# Substitutions at the interface of a nanobody and a DUF493 protein

The starting design was a 117-residue nanobody, modelled against a DUF493 domain-containing protein from Bacteroidota.

Target sequence, possibly a single domain of that protein: MEDLEALLGRLREKLSEQSWPDVYFFKFIVPTDNEKIGMIYAMFDDSADIQMHESKSNKYTSVSIKTVMIDVESILDIYRKASKIEGIISL

Starting nanobody: QVQLVESGGGLVQPGGSLRLSCAASRSISSNNPMGWYRQAPGKERESVASHFPGGKLYYADSVKGRFTISRDNAKNTVYLQMNSLKPEDTAVYYCTTISRREWETSWGQGTQVTVSS

Computed backbone of the complex, before any changes:
Amino acid sequence: MEDLEALLGRLREKLSEQSWPDVYFFKFIVPTDNEKIGMIYAMFDDSADIQMHESKSNKYTSVSIKTVMIDVESILDIYRKASKIEGIISL
Amino acid sequence: QVQLVESGGGLVQPGGSLRLSCAASRSISSNNPMGWYRQAPGKERESVASHFPGGKLYYADSVKGRFTISRDNAKNTVYLQMNSLKPEDTAVYYCTTISRREWETSWGQGTQVTVSS
């Protein structure tokens, strides 16, 4: 099992090279399941622009989010929450 | 924790209609997803319909065109209008919501829908 905090540490270094607040794009892929999709939606407020698309087989759903993030740590917290969703792929 | 109470289930003939209601025990933000699942005897639970923030809707393929989810935020209630019911729709129907603050799914106790002649 990969160490999530090590991955997030590398991401923190990369994101710290730019200024915040700024627009950030998240993309997640989950097995198609409304509870999992709903958990992704519940991480964001109503100012976020969220688009979802099912694969042609309906086996997977991609969820793309465009939103303003205030700092690096808030972005990392989204990935920590997302990691708790079984079968999620964070891109 | 929010409590969800389903109502409106019952016995109906094939081709009939039912309207399920799910009332929340307290105010639920319009930003909280709400939806319906069902479970038939001997089968796994399956999603039926969901109402996501921004008015985005999901329907299982087996119910598209027959079922309609709607939401009345002032009444803290989500509805499932079920038309053209088939024996395959027989199941216990569960209402769900996901709280943004708790980031956890809440489930109702379920209401039985039986479609039989």

All structures and binding changes described here were computed from predicted interfaces, and none was measured. Residues are numbered sequentially along each chain, without an antibody numbering scheme.

The nanobody sat across the target helix that runs from Asn34 to Met43. On one side, Phe52 of CDR2 lay against target Asn34, Ile37, Gly38, Tyr41 and Met52. On the other, Ile98 and Trp103 of CDR3 covered target Met39 and Ala42. CDR1 touched target Gly38 and Asp46, while framework residues Tyr37 and Ser47 formed hydrogen bonds near the start of the helix. A script chose the substitutions, and each variant was built on the best design so far, called the parent.

(1) F52W/I98L/T105V changed the binder's Phe52, on the patch around target Tyr41; Ile98, which lay along the helix; and Thr105, which hydrogen-bonded to target Glu35. Against the parent, the variant likely lost on predicted binding. It could not be placed reliably on the target. Valine lacks threonine's hydrogen-bonding hydroxyl, but any of the substitutions could have been responsible.

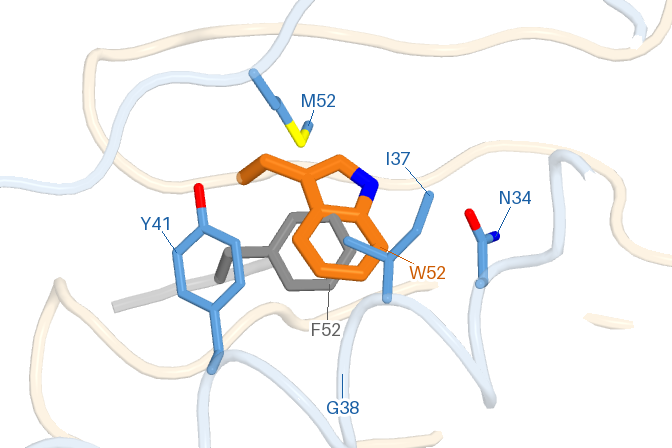
F52W beside target Asn34, Ile37, Gly38, Tyr41 and Met52, with the old side chain in gray, the new one in orange and target residues in blue. Only one of the repeated predictions is pictured each time, with dashes for its possible hydrogen bonds; the text follows the consensus of the predictions, so the two can differ.

(2) R100W replaced a CDR3 arginine that touched target Ala42 and Asp45 and hydrogen-bonded to the backbone of Phe44. The R100W form was predicted to perform worse than the parent. No dependable binding geometry emerged, though one possibility is that a broad, rigid ring fitted poorly at the end of the helix.

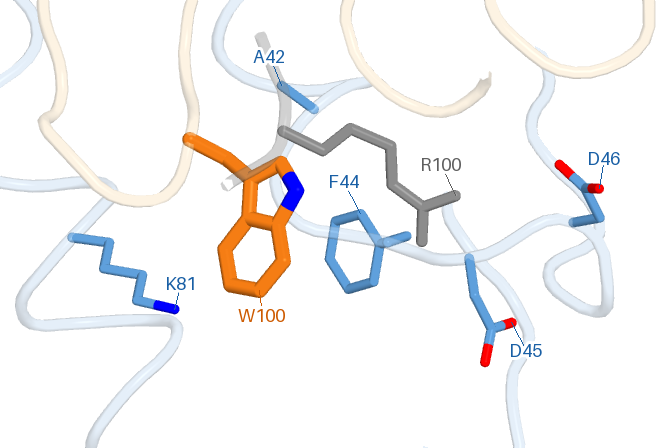
R100W with target Ala42, Phe44, Asp45, Asp46 and Lys81.

(3) F52W/R100K/W103E altered Phe52 and Arg100 together with Trp103, which hydrogen-bonded to the backbone of target Met39 and nestled among Met39, Ala42, Met43, Lys81, Lys84 and Ile85. With these applied, expected binding was reduced. The binder's position became uncertain. Glutamate probably suited that largely nonpolar site poorly despite the nearby lysines, but its effect was not isolated.

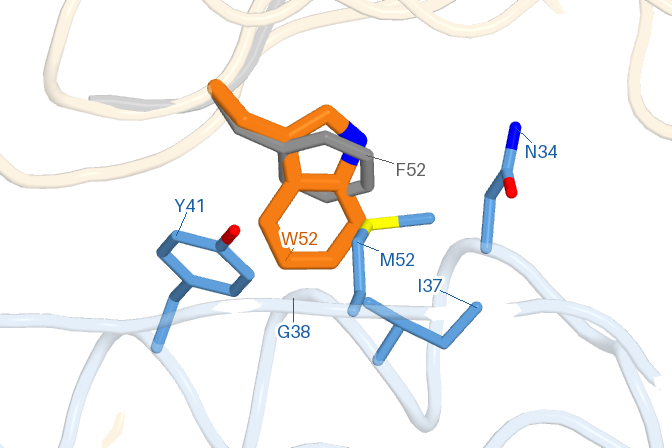
F52W, overlaid on the parent's pose, with target Asn34, Ile37, Gly38, Tyr41 and Met52.

(4) I98K/R100Y/W103Y reworked the CDR3 residues that converged on target Ala42. The combination likely lost to the parent on computed binding, and it gave no trustworthy contacts to inspect. A charge near target Met39, a ring at binder position 100 and a smaller ring at 103 were all plausible costs.

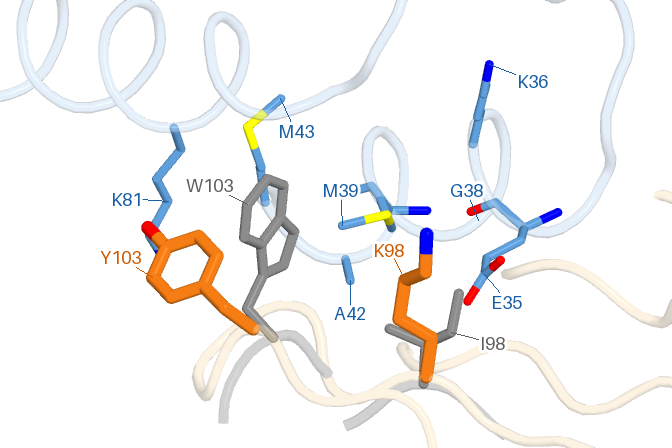
W103Y and I98K, overlaid on the parent's pose, near target Glu35, Gly38, Met39, Ala42, Met43 and Lys81.

(5) P33A/K56Y/R100M touched every CDR. Pro33 had rested on target Gly38, Lys56 had met Tyr41 and hydrogen-bonded to the Ile50 backbone, and Arg100 had reached Ala42, Phe44 and Asp45. This form performed worse than the parent in the prediction. The modelled complex was too uncertain to show why.

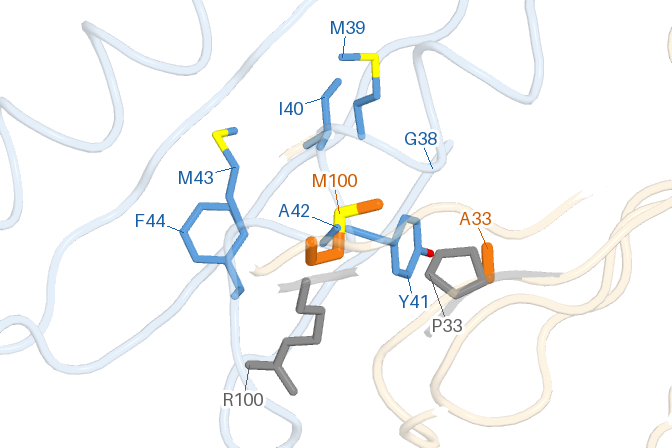
R100M and P33A, overlaid on the parent's pose, along target Gly38 to Phe44.

(6) G54K added a side chain to a CDR2 glycine that had no consistent contact with the target. With G54K applied, modelled binding was presumably maintained, and the parent was kept. The lysine only grazed target Ala48 and Asp49, which suggested that there was room here but little to gain.

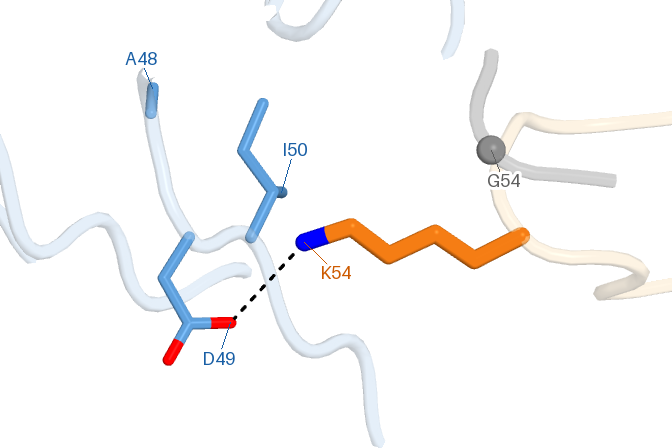
G54K with target Ala48, Asp49 and Ile50.

(7) T105K put lysine in place of the threonine that touched and hydrogen-bonded to target Glu35. Against the parent, it likely lost on predicted binding. The variant had no well-defined placement. Lysine next to glutamate looks attractive on paper, but the short threonine may have held its polar group at a distance that a long, flexible chain could not easily match.

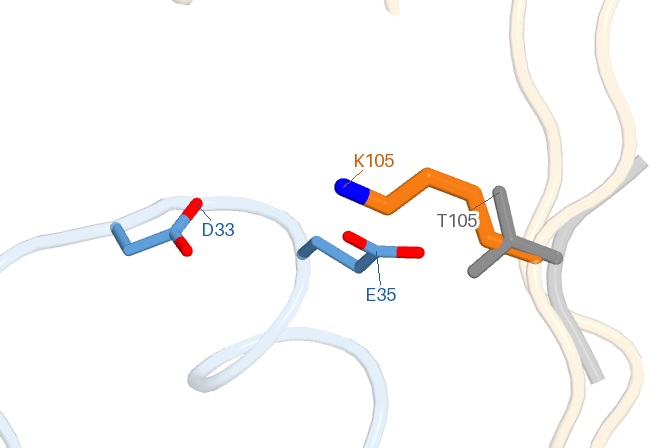
T105K, overlaid on the parent's pose, with target Asp33 and Glu35.

(8) P33Q/K56D/W103E replaced the proline on target Gly38, the lysine by Tyr41 and Ile50, and the tryptophan over Met39 and Met43. This form was expected to bind less well than the parent. Its contacts could not be read reliably. Losing the tryptophan may have hurt, as may adding acidic groups against an already acidic target.

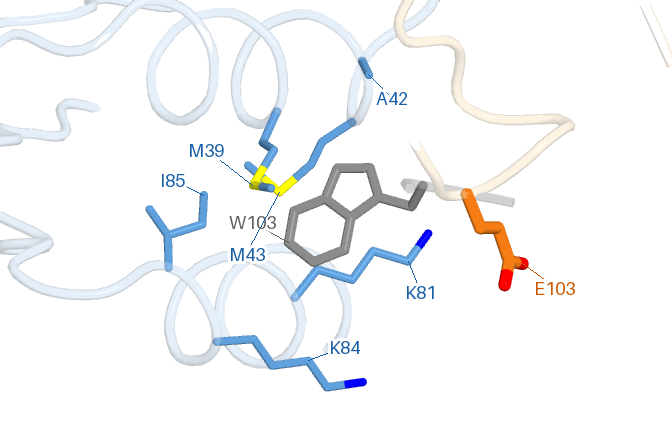
W103E with target Met39, Ala42, Met43, Lys81, Lys84 and Ile85.

(9) F52V shrank the CDR2 side chain that spanned target Asn34, Ile37, Gly38, Tyr41 and Met52. With F52V applied, predicted binding was reduced, and no convincing complex was found. Valine is hydrophobic too, so the likely problem was reach: it could not bridge the helix and the neighbouring strand as a phenyl ring did.

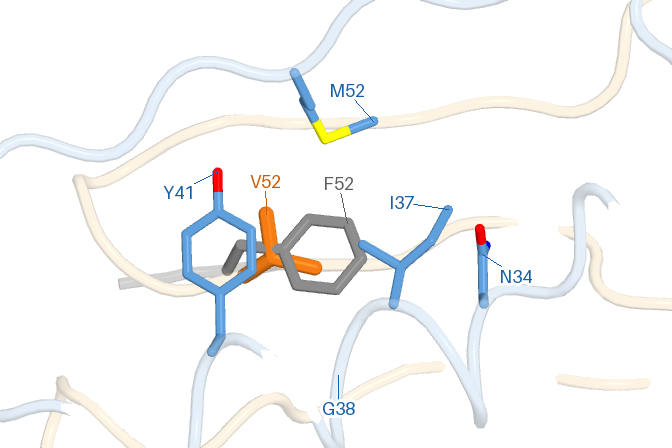
F52V, overlaid on the parent's pose, with target Asn34, Ile37, Gly38, Tyr41 and Met52.

(10) K56W exchanged the lysine that leaned on target Tyr41 and hydrogen-bonded to the Ile50 backbone. It likely lost on computed binding, leaving the starting design as the parent. Where the tryptophan would sit was unclear. A rigid indole perhaps could not reach the strand's backbone as the slender lysine had.

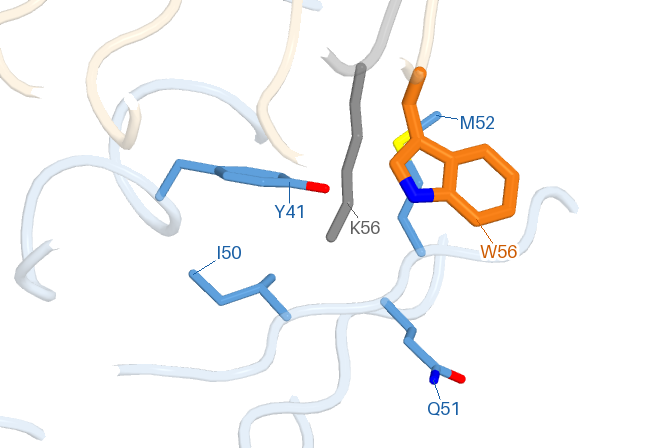
K56W with target Tyr41, Ile50, Gln51 and Met52.

(11) Y58L replaced a CDR2 tyrosine that rested against target Asn34. The Y58L form was predicted to perform far better than the parent and became the new parent. Leu58 contacted target Glu54 instead, and the surrounding interface shifted. Binder Trp36 gained a backbone hydrogen bond to target Asn34, and binder Tyr37 settled against Asp33 and Asn34. Hydrogen bonds from binder Ser47 and Ser50 to Asn34 were lost, as was the packing of binder Asn31 against target Asp46. The benefit may have come from a better seating of the framework on the start of the helix, as much as from leucine's own contact.

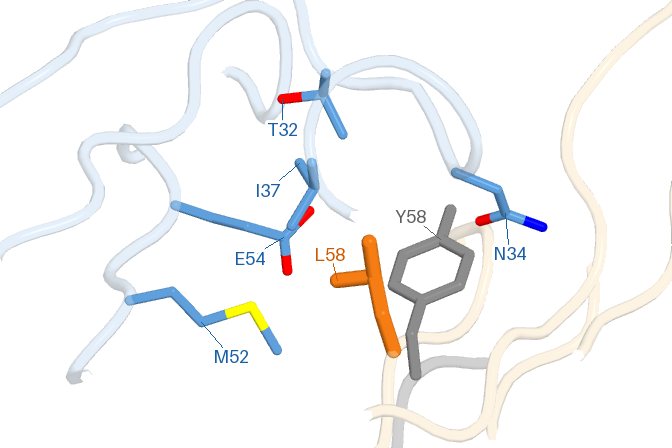
Y58L with target Thr32, Asn34, Ile37, Met52 and Glu54.

(12) T105Y placed an aromatic ring where threonine hydrogen-bonded to target Glu35. With T105Y applied, modelled binding was presumably reduced. Tyrosine still touched Glu35 but bonded to its backbone. Binder Tyr37 lost its hold on target Asp33 and binder Trp36 its bond to Asn34, while binder Asn31, Ser50 and Phe52 recovered contacts seen in the starting design. The larger residue seemed to partly undo the new seating.

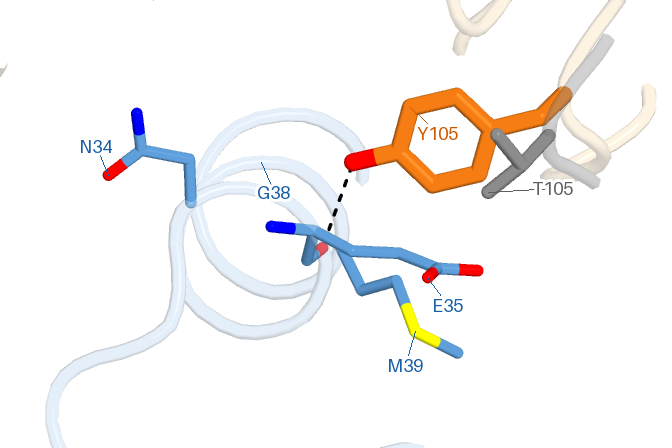
T105Y with target Asn34, Glu35, Gly38 and Met39.

(13) P33S changed the CDR1 proline that lay on target Gly38. Against the parent, it likely won on predicted binding, and it was carried forward with Y58L. Serine only brushed target Gly38 and Tyr41, so the contacts did not explain the gain. Removing proline's backbone constraint may have let the loop relax.

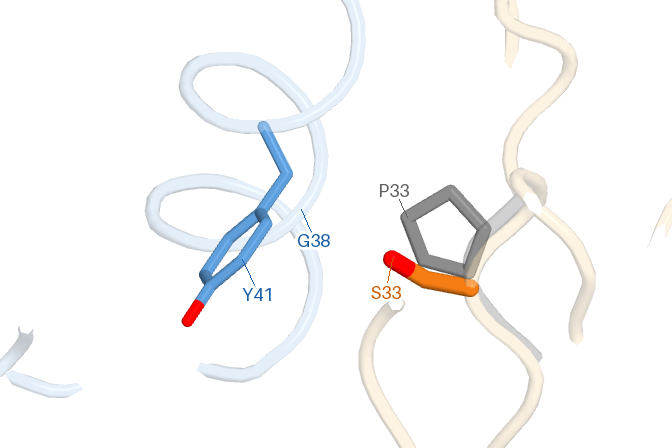
P33S with target Gly38 and Tyr41.

(14) G54K/L58W/I98V changed the glycine that lacked a steady partner, the leucine on target Glu54, and the isoleucine on Glu35, Gly38 and Met39. This form was computed to perform on a par with the parent and was not kept. Lys54 hydrogen-bonded to the backbones of target Asp46 and Ala48. Trp58 touched target Thr32, Met52 and Glu54 and hydrogen-bonded to the last, while Val98 retained Gly38 and Met39. However, binder Lys64 lost its salt bridge to target Glu54, and binder Asp61 left target Asn58 and sat near the like-charged Glu54. The gains and losses may have cancelled.

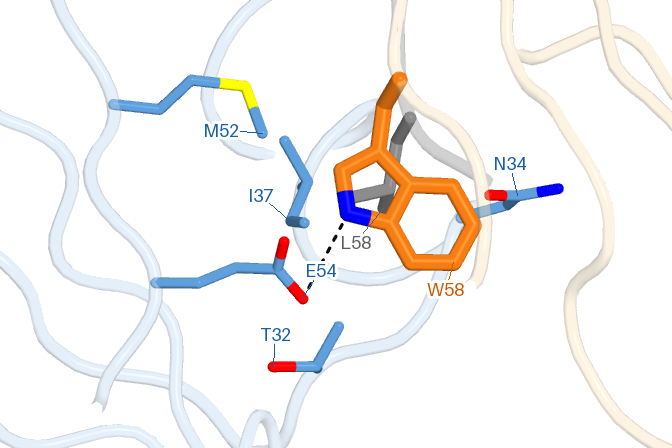
L58W with target Thr32, Asn34, Ile37, Met52 and Glu54.

(15) G54K was then tried alone on the Y58L/P33S parent, where the glycine still made no lasting contact. With it applied, expected binding was about the same, and the parent stayed. Lysine again touched target Asp46 and bonded to the Asp46 and Ala48 backbones. Such bonds may only have repaid the cost of displacing water and ordering a flexible side chain.

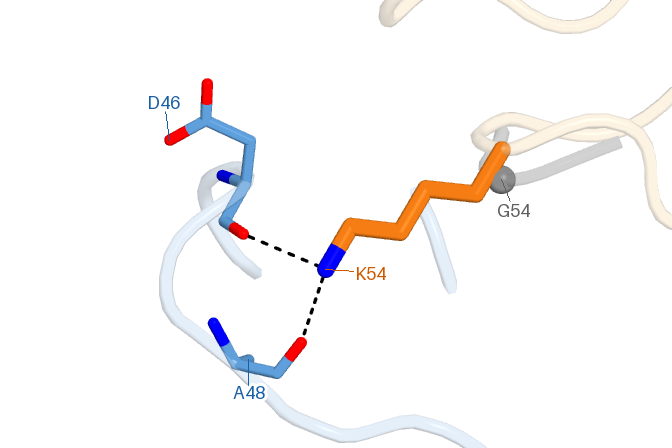
G54K with target Asp46 and Ala48.

(16) N31L/I98V/R100A replaced an asparagine that skimmed target Asp46, the isoleucine on Glu35, Gly38 and Met39, and the arginine on Ala42, Phe44 and Asp45. The variant likely beat the parent on modelled binding, and all its substitutions were carried forward. Leu31 lay against target Asp45 and Asp46, Val98 kept the isoleucine's partners, and Ala100 touched only Ala42. Smaller CDR3 side chains may have fitted the helix more easily while CDR1 took over the Asp45 contact, but no single substitution could be credited.

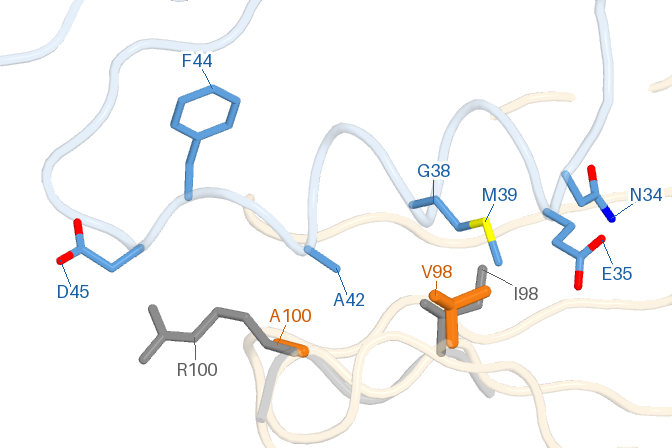
I98V and R100A with target Glu35, Gly38, Met39, Ala42, Phe44 and Asp45.

(17) W103D put a short acid in place of the tryptophan that bonded to the target's Met39 backbone and filled the space among Met39, Ala42, Met43, Lys81, Lys84 and Ile85. The W103D form was predicted to perform far worse than the parent. Aspartate found no stable partner, binder Thr105 lost target Glu35, and binder Leu31 lost Asp45. These wider losses suggested that tryptophan had anchored more than its own corner of the interface.

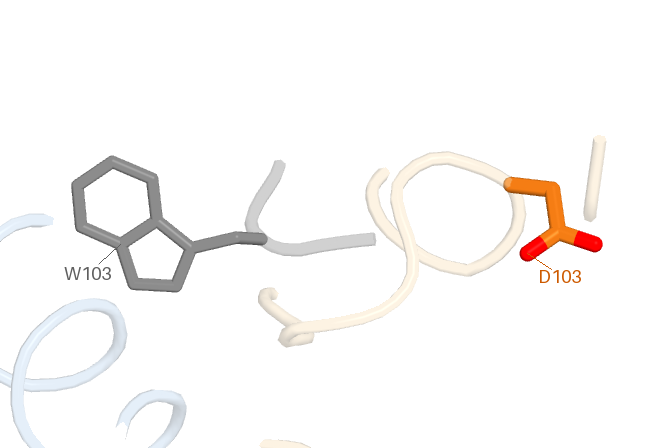
W103D with the parent overlaid on the variant's pose and no target residue near enough to draw.

(18) K56G/V98H/W103V changed the lysine bonded to the backbone of target Ile50, the valine on Glu35, Gly38 and Met39, and the same tryptophan. With these applied, computed binding was greatly reduced, and the parent was retained. No reliable arrangement of the two proteins emerged. Removing Trp103 probably contributed, given the W103D result, although the other substitutions may have added to the loss.

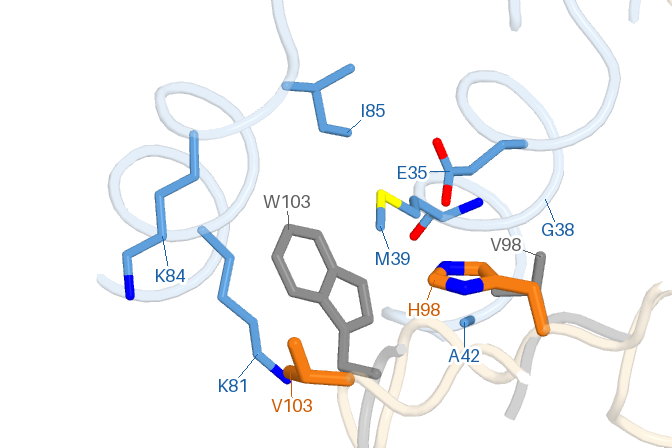
W103V and V98H, overlaid on the parent's pose, with target Glu35, Gly38, Met39, Ala42, Lys81, Lys84 and Ile85.

The best design overall was variant 16, which carried N31L/P33S/Y58L/I98V/R100A relative to the start. It was predicted to bind far better than the starting nanobody, and its interface was modelled with confidence.

Final nanobody: QVQLVESGGGLVQPGGSLRLSCAASRSISSLNSMGWYRQAPGKERESVASHFPGGKLLYADSVKGRFTISRDNAKNTVYLQMNSLKPEDTAVYYCTTVSAREWETSWGQGTQVTVSS

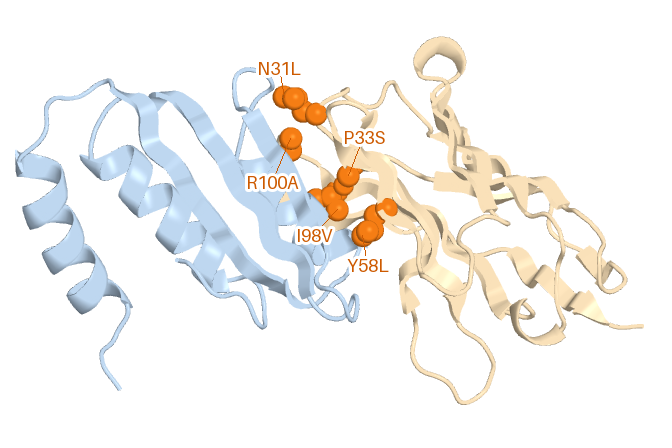
The whole final complex, with the target in pale blue, the binder in pale orange and the side chains that differ from the start as orange spheres.

For this target, the predictions favored a binder that held the helix between aromatic side chains. Trp103 supplied a broad nonpolar surface toward target Met39, Met43 and Ile85, along with a hydrogen bond to the backbone, and Phe52 covered target Ile37, Gly38, Tyr41 and Met52. The preferred polar partners were a slender Lys56 for the backbone of target Ile50 and a short Thr105 for target Glu35. Every variant that changed one of these binder residues had weaker predicted binding.

Around that core, the predictions favored leucine at binder position 58, with the framework seated against target Asp33 and Asn34, and serine over proline at position 33. They also favored Leu31 with compact Val98 and Ala100, though only as a set. In the resulting model, framework Asp61 and Lys64 paired with target Asn58 and Glu54, respectively.

The predictions argued against shrinking Phe52, putting an acid at binder position 103, using long or bulky side chains at 105, and placing tryptophan at 56 or 100. Extra contacts alone were not enough: lysine at position 54 added hydrogen bonds without improving predicted binding.